Scientist: A lone arginine stands out among the aromatic and aliphatic side chains of this site on a DUF1638 domain-containing protein from Pseudomonadota.

The target sequence: MNKTDQILLIACGALAREILALKAANGWDHLHLHCLPANLHHYPDKITPAVEKMVAERRDEFADIFVVYADCGTGGMLQAACDRMGIRMIEGPHCYSFFEGNDTFAALDEMTAFYLTDFSVRQFDAFIWKPLGLDRHPELRDMYFGNYEKLVYQAQLDDPALTKKAKACADKLRLPFERRLTGYGDLSKAISNN

The starting 84-residue minibinder: GKGEKVKVKLIEDIKNKTVIVSAAYPKEVSELEVIKSILRATQKELRRIKKEYGRFRILVKVMGEDKDPEDIQEMVQPALINLR

Predicted complex (target, then binder):
């Protein structure tokens, strides 16, 4: 195997299951997935250097690189670095946007919705509850979530166990619950262009 | 007295598309009170910035007298990044 045969996907670990499912369903054997840790969302300043490091280390091994990371709080720095390196990146401010469909998400203009995906439902304690310090200081919940009107669970899979867990997350945050079966939204299209 | 124990400053660095949230506090102030003070001082303005300017990087810089600032940054940074 050499760089002419494969395309490297550098992705957030929060998308690993969805990307692997899409690869299997579409027979995309030419795509090689490498995930960075999902907890880099808590350290957005580490995202861009981690991507730059991976590109520098791996670029000569692959025919092309595609970055499957929404902005994720980098303030556009990741996009700027990708532009400087000549590397394409998925579009959208957050994975919630491309799971809903970027045009649909923009049209909804839901400024007071708190979004969960299958990943953040599975990892609610590790990715949301504990990083916000709510395991130690549960009284902060209303300061964090008091301005939200609802929790929207964007379901990639129609899984009753995940839906039940998502409803429990909404109850824990004291938010009304809404579920949308989004599937993979624009993620499939974005990756298929490789 | 009961003056402000946690001094919080929000600095917009438009050139670098960055907002810096800095906090200074004495070592006796609890973790909870530092977090509350940062949230109270910054949430409205950060929501305005997100609405008006789109994607901005938010840096939290905590300057405790003798505390490790990383613990507080770990709890506050996701809250400020993900809040709407």
């Amino acid at each position: 195997m050499n760089k002419t045969d494969q395309i490297l996907l550098i992705a957030c670990g929060a998308l690993a299951r969805e990307i692997l499912a899409l690869k299997a369903a579409n027979g995309w054997d030419h795509l090689h997935l490498h995930c960075l840790p999902a907890n880099l969302h808590h350290y957005p300043d580490k995202i861009t250097p981690a991507v730059e490091k991976m590109v520098a280390e791996r670029r000569d091994e692959f025919a092309d690189i595609f970055v499957v990371y929404a902005d994720c709080g980098t303030g556009g720095m990741l996009q700027a670095a990708c532009d400087r390196m000549g590397i394409r990146m998925i579009e959208g401010p957050h994975c919630y946007s491309f799971f809903e469909g970027n045009d649909t998400f923009a049209a909804l203009d839901e400024m007071t919705a708190f979004y969960l995906t299958d990943f953040s439902v599975r990892q609610f304690d590790a990715f949301i509850w504990k990083p916000l310090g709510l395991d130690r200081h549960p009284e902060l919940r209303d300061m964090y979530f008091g301005n939200y009107e609802k929790l929207v669970y964007q379901a990639q899979l129609d899984d009753p166990a995940l839906t039940k867990k998502a409803k429990a997350c909404a109850d824990k945050l004291r938010l009304p619950f809404e579920r949308r079966l989004t599937g993979y939204g624009d993620l499939s299209k974005a990756i298929s262009n490789n | 007295g009961k003056g402000e124990k946690v001094k919080v400053k929000l600095i917009e660095d438009i050139k670098n598309k960055t907002v810096i949230v800095s906090a200074a506090y004495p070592k006796e102030v609890s973790e909870l009170e530092v977090i509350k003070s940062i949230l109270r001082a910054t949430q409205k303005e950060l929501r305005r910035i997100k609405k008006e300017y789109g994607r901005f990087r938010i840096l939290v810089k905590v300057m405790g007298e003798d505390k490790d600032p990383e613990d507080i940054q770990e709890m506050v940074q996701p809250a400020l990044i993900n809040l709407r």

Colleague: All structures and binding outcomes here are predictions, with no affinity measurements behind them. Each candidate makes replacements in the best binder so far, the incumbent, and is compared with it.

Scientist: How does K36V/M75R look for binding?

Colleague: Poor; predicted binding deteriorates. Originally K36 rests on target L140 and M143, and M75 on target L132, G133 and R136. The candidate cannot be placed reliably, so repulsion between the arginines is only a guess.

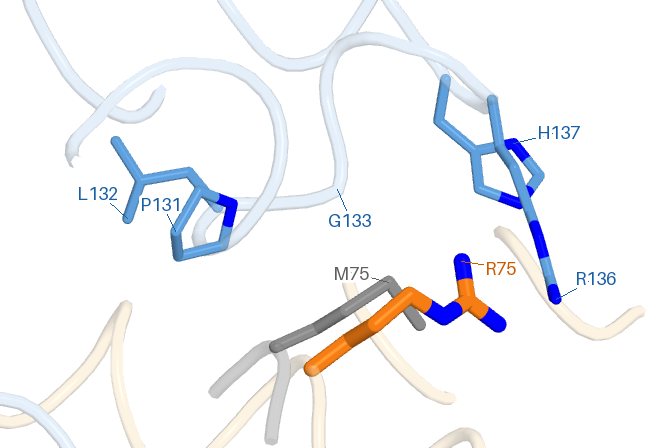
M75R beside target L132, G133 and R136, with the old side chain gray, the new orange and target residues blue. Each close-up shows one of several predicted models, with close polar atoms joined by dashes; a bond that most other predictions lack is treated as absent in the text.

Scientist: Is F56L/I58K predicted to be the better binder?

Colleague: No, worse. Both original residues graze target G73, and F56 also target G75. The new binding geometry is uncertain; lysine might unsettle the binder's strand.

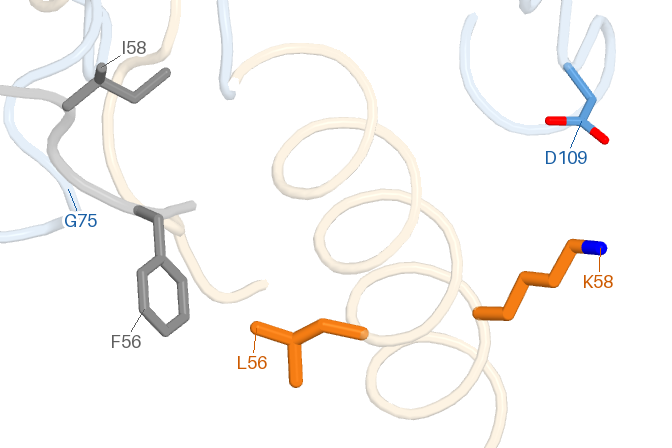
F56L/I58K laid onto the earlier pose, near target G75 and D109.

Scientist: Which should bind more tightly, R84Y or the incumbent?

Colleague: R84Y is expected to, and is kept. Arginine touches target M111 and Y148, whereas tyrosine finds no lasting partner. Binder L83 gains a backbone hydrogen bond to target Y148, so the benefit may be indirect.

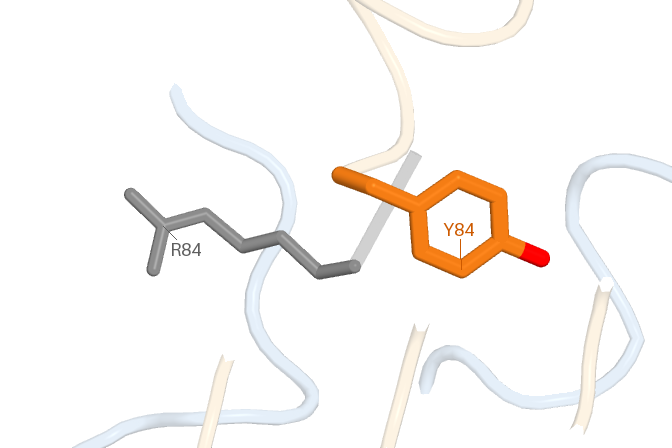
R84Y, with the old binder laid onto the new pose and no target residue close enough to draw.

Scientist: How does R57M/M75L fare?

Colleague: Better in the prediction, and both carry forward. M57 gives up a salt bridge to target D45 but packs against it and P44, retaining T74 and M77. That largely uncharged patch may suit methionine. L75 keeps target L132 and G133 but loses H137. Neither replacement can take sole credit.

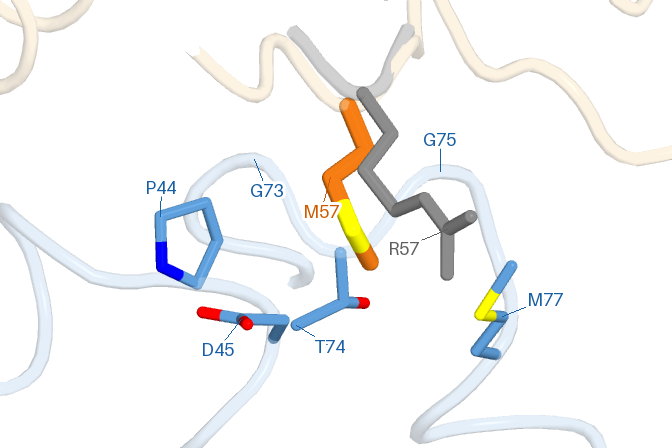
R57M among target P44, D45, T74 and M77.

Scientist: What is the outlook for I35W/R55N?

Colleague: Poor; modelled binding weakens. W35 keeps target L140 and adds a hydrogen bond to Y144, while N55 leaves target D71 for P93. Binder L75 loses its packing, which may outweigh the gains.

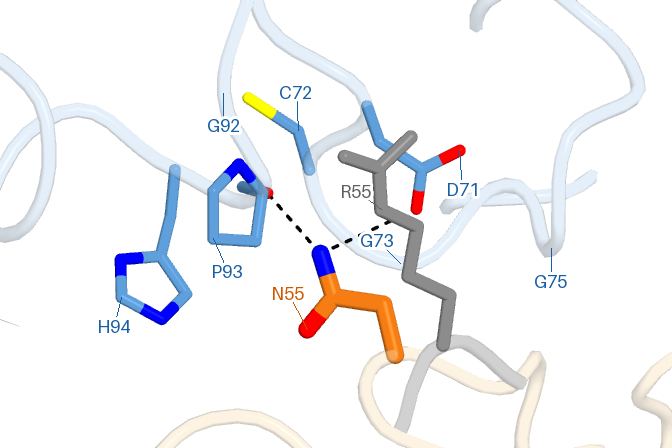
R55N near target D71 and P93.

Scientist: Is Q73K/L75M predicted to bind better?

Colleague: Yes, and it becomes the incumbent. Position 73 has no consistent partner before or after. The restored methionine reaches target H137 as well as L132 and G133, which may help, though the lysine could contribute too.

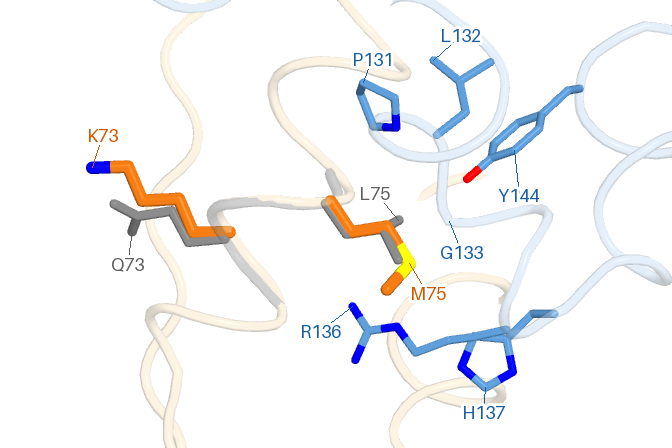
L75M and Q73K with target L132, G133 and H137.

Scientist: Between P26D/D71K and the incumbent, which has the tighter predicted binding?

Colleague: The incumbent. Neither original residue holds a steady contact here, nor does D26. Binder K71 lands near target R136, suggesting charge repulsion.

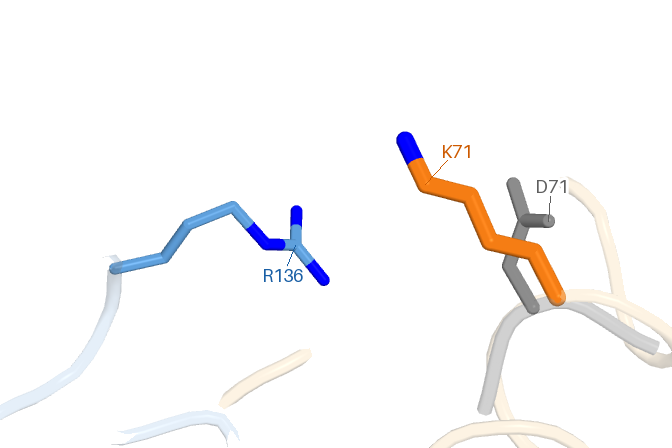
Binder D71K beside target R136.

Scientist: How does D68N/P78Y compare?

Colleague: It fares better computationally, and both are retained. Position 68 stays out of contact. Y78 keeps proline's contacts with target H42 and P131, adds L132 and hydrogen-bonds to the F127 backbone. The larger ring plausibly fills this surface better, though its effect is not isolated.

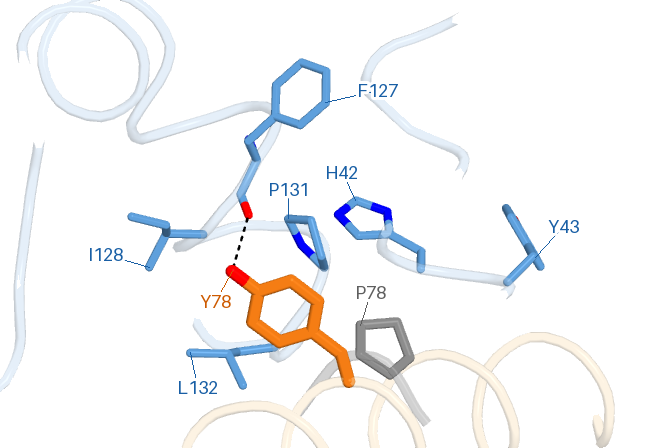
P78Y against target H42, F127, P131 and L132.

Scientist: How does M57R/Y78P look?

Colleague: Very poor; predicted binding falls sharply. Position 57 loses target P44 and D45, and position 78 loses target L132 and the bond to F127. This double reversal supports the pair's value without separating their shares.

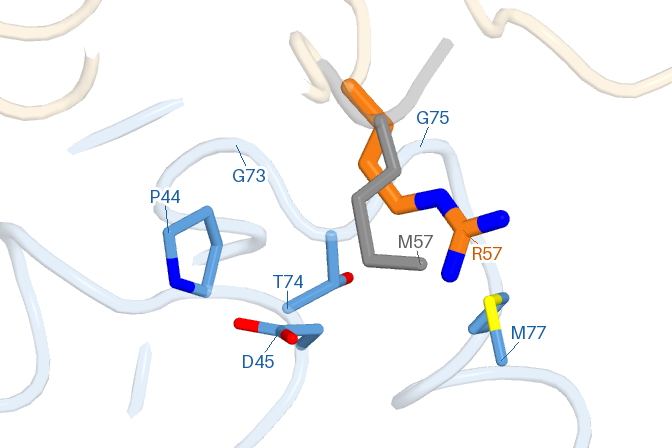
M57R near target P44, D45, T74 and M77.

Scientist: Is L32Q/F56S expected to be an improvement?

Colleague: No, it is predicted far worse. L32 lies against target H137, E139 and L140; glutamine keeps only E139, with a hydrogen bond. Position 56 skims the target either way. Lost hydrophobic packing, at the interface or within the binder, may be responsible.

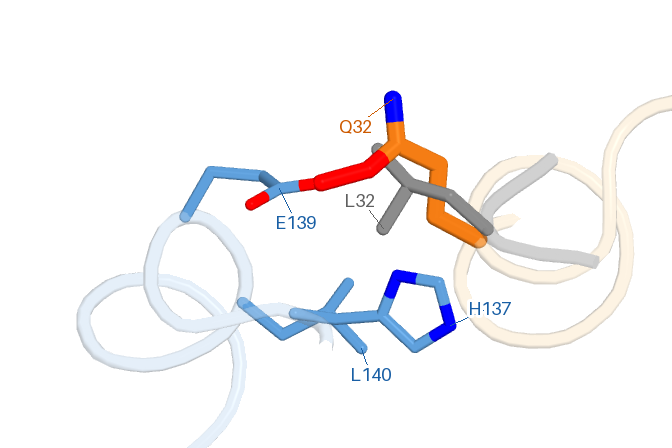
L32Q beside target H137, E139 and L140.

Scientist: Which is modelled to bind more tightly, E31W or the incumbent?

Colleague: The incumbent, by a wide margin. E31 forms a salt bridge with target R136 and a hydrogen bond to H137. Tryptophan offers only packing against target H137 and L140, apparently a poor substitute for those polar interactions.

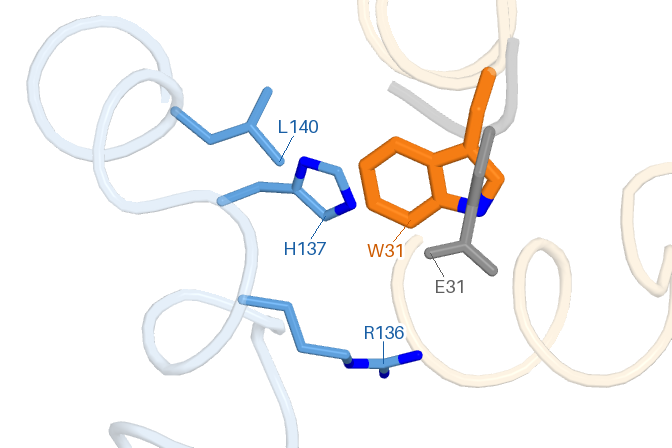
E31W with target R136, H137 and L140.

Scientist: How does M75L/L83W fare?

Colleague: Worse, by prediction. Position 75 touches target L132 and G133 either way. L83 nestles among target F114, L132, Y144, F145 and Y148, but tryptophan retains only Y144, suggesting it is too bulky for that pocket.

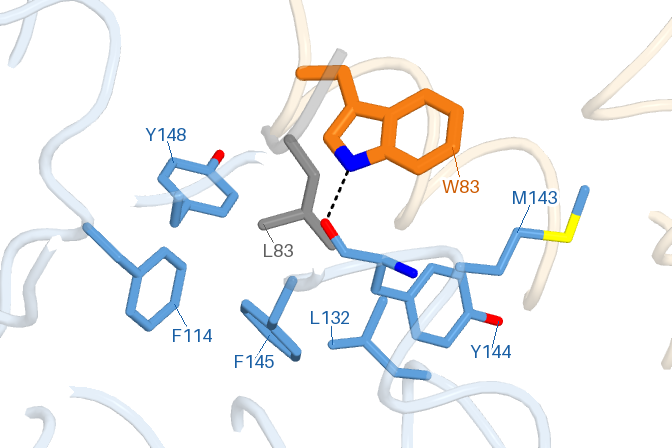
L83W with target F114, L132, Y144, F145 and Y148.

Scientist: How does binding look with I35V/F56M?

Colleague: Unremarkable; it is predicted about unchanged, so the incumbent stays. Valine still reaches target L140, and methionine, like phenylalanine, just brushes target G73 and G75.

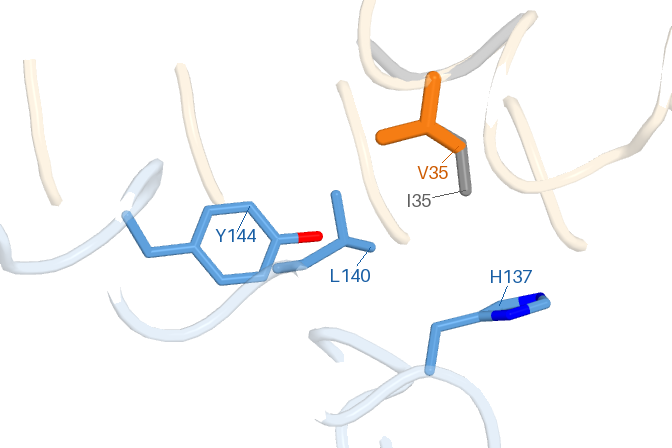
I35V beside target L140.

Scientist: Is binder D71W predicted to do better?

Colleague: No, worse. In the current incumbent, this aspartate forms a salt bridge with target R136. Tryptophan leans on target G133 and R136 without complementing the charge, which probably explains the decline.

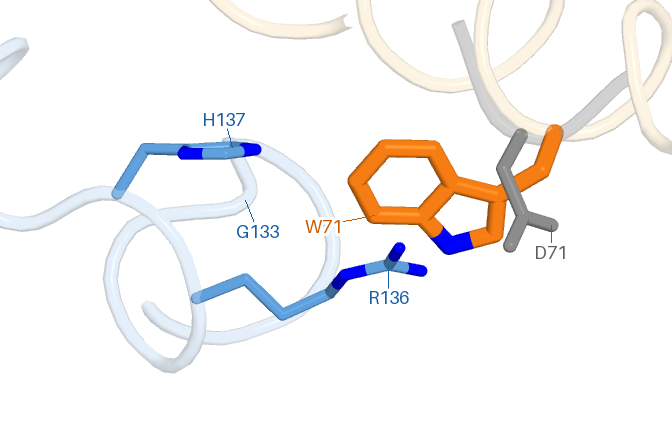
Binder D71W near target G133 and R136.

Scientist: Which should hold tighter, Y78F/N82G or the incumbent?

Colleague: Neither; they are predicted equivalent, and the incumbent remains. F78 loses the hydrogen bond but adds packing on target F127 and I128, perhaps compensating. Position 82 hardly meets target Y148 in either form.

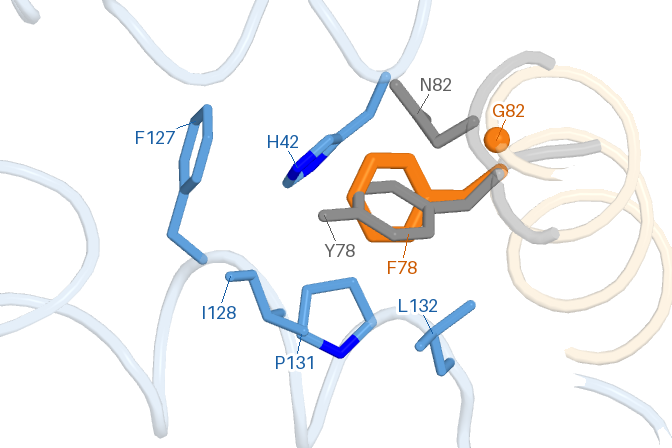
Y78F/N82G with target H42, F127, I128, P131 and L132.

Scientist: How does R40K/L83M compare?

Colleague: About equally in the prediction, so it is not adopted. K40 preserves the contact with target M143, and flexible M83 preserves all of leucine's pocket contacts.

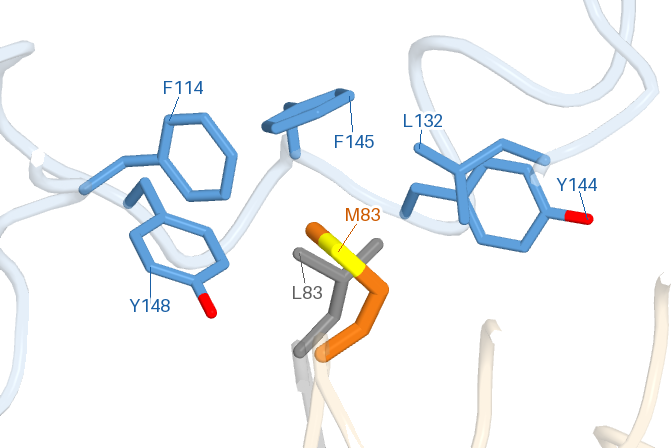
L83M among target F114, L132, Y144, F145 and Y148.

Scientist: How does L59H/Y78S look?

Colleague: Unremarkable, with computed binding about level. Position 59 still touches target D45. S78 loses target L132 and F127 but keeps P131, and both it and binder N82 gain hydrogen bonds to target H42, possibly offsetting the missing ring.

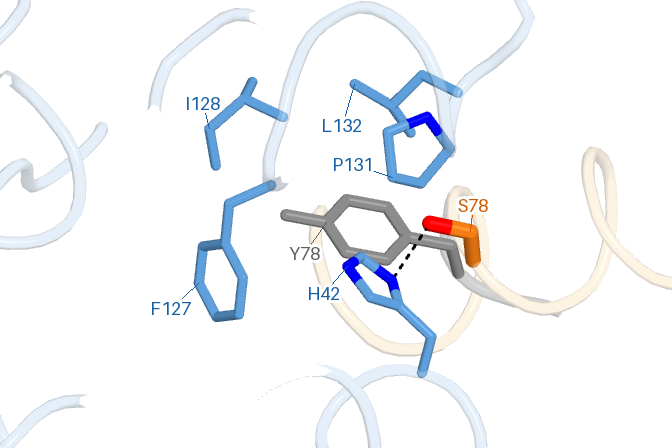
Y78S near target H42 and P131.

Scientist: Which design comes out best overall?

Colleague: The one carrying R57M/D68N/Q73K/P78Y/R84Y, with methionine restored at 75. It is predicted to bind far better than the start, with a confidently modelled interface.

Its sequence: GKGEKVKVKLIEDIKNKTVIVSAAYPKEVSELEVIKSILRATQKELRRIKKEYGRFMILVKVMGEDKNPEDIKEMVQYALINLY

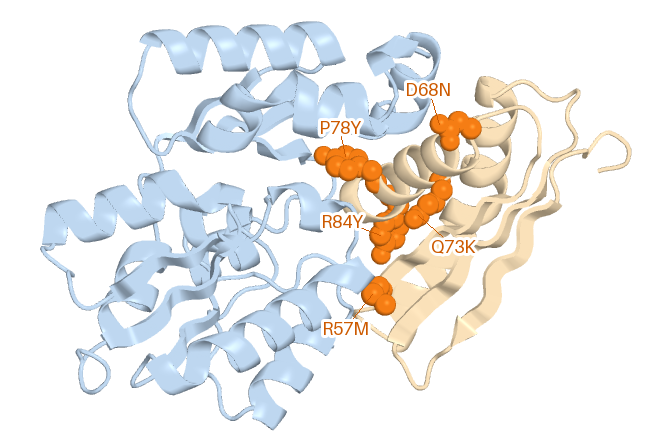
The final complex, target pale blue and binder pale orange, with side chains that differ from the start as orange spheres.

Scientist: What does this target want from a binder?

Colleague: The predictions favor acidic residues at binder positions 31 and 71, facing target R136. Alongside them, hydrophobic L32, I35 and L39 on the binder's first helix cover target L140, M143 and Y144. The favored design places methionine at 57 against target P44 and M77, and at 75 against target L132. Position 83 appears to suit leucine or methionine in the target's aromatic pocket. At 78, an aromatic ring fits against target P131 and L132, although a serine-bearing candidate with other hydrogen bonds does comparably.

The predictions argue against trading either acid for tryptophan. With less certainty, because the replacements come in pairs, they also disfavor positive charge near target R136, a polar residue at binder position 32, and tryptophan at 35 or 83.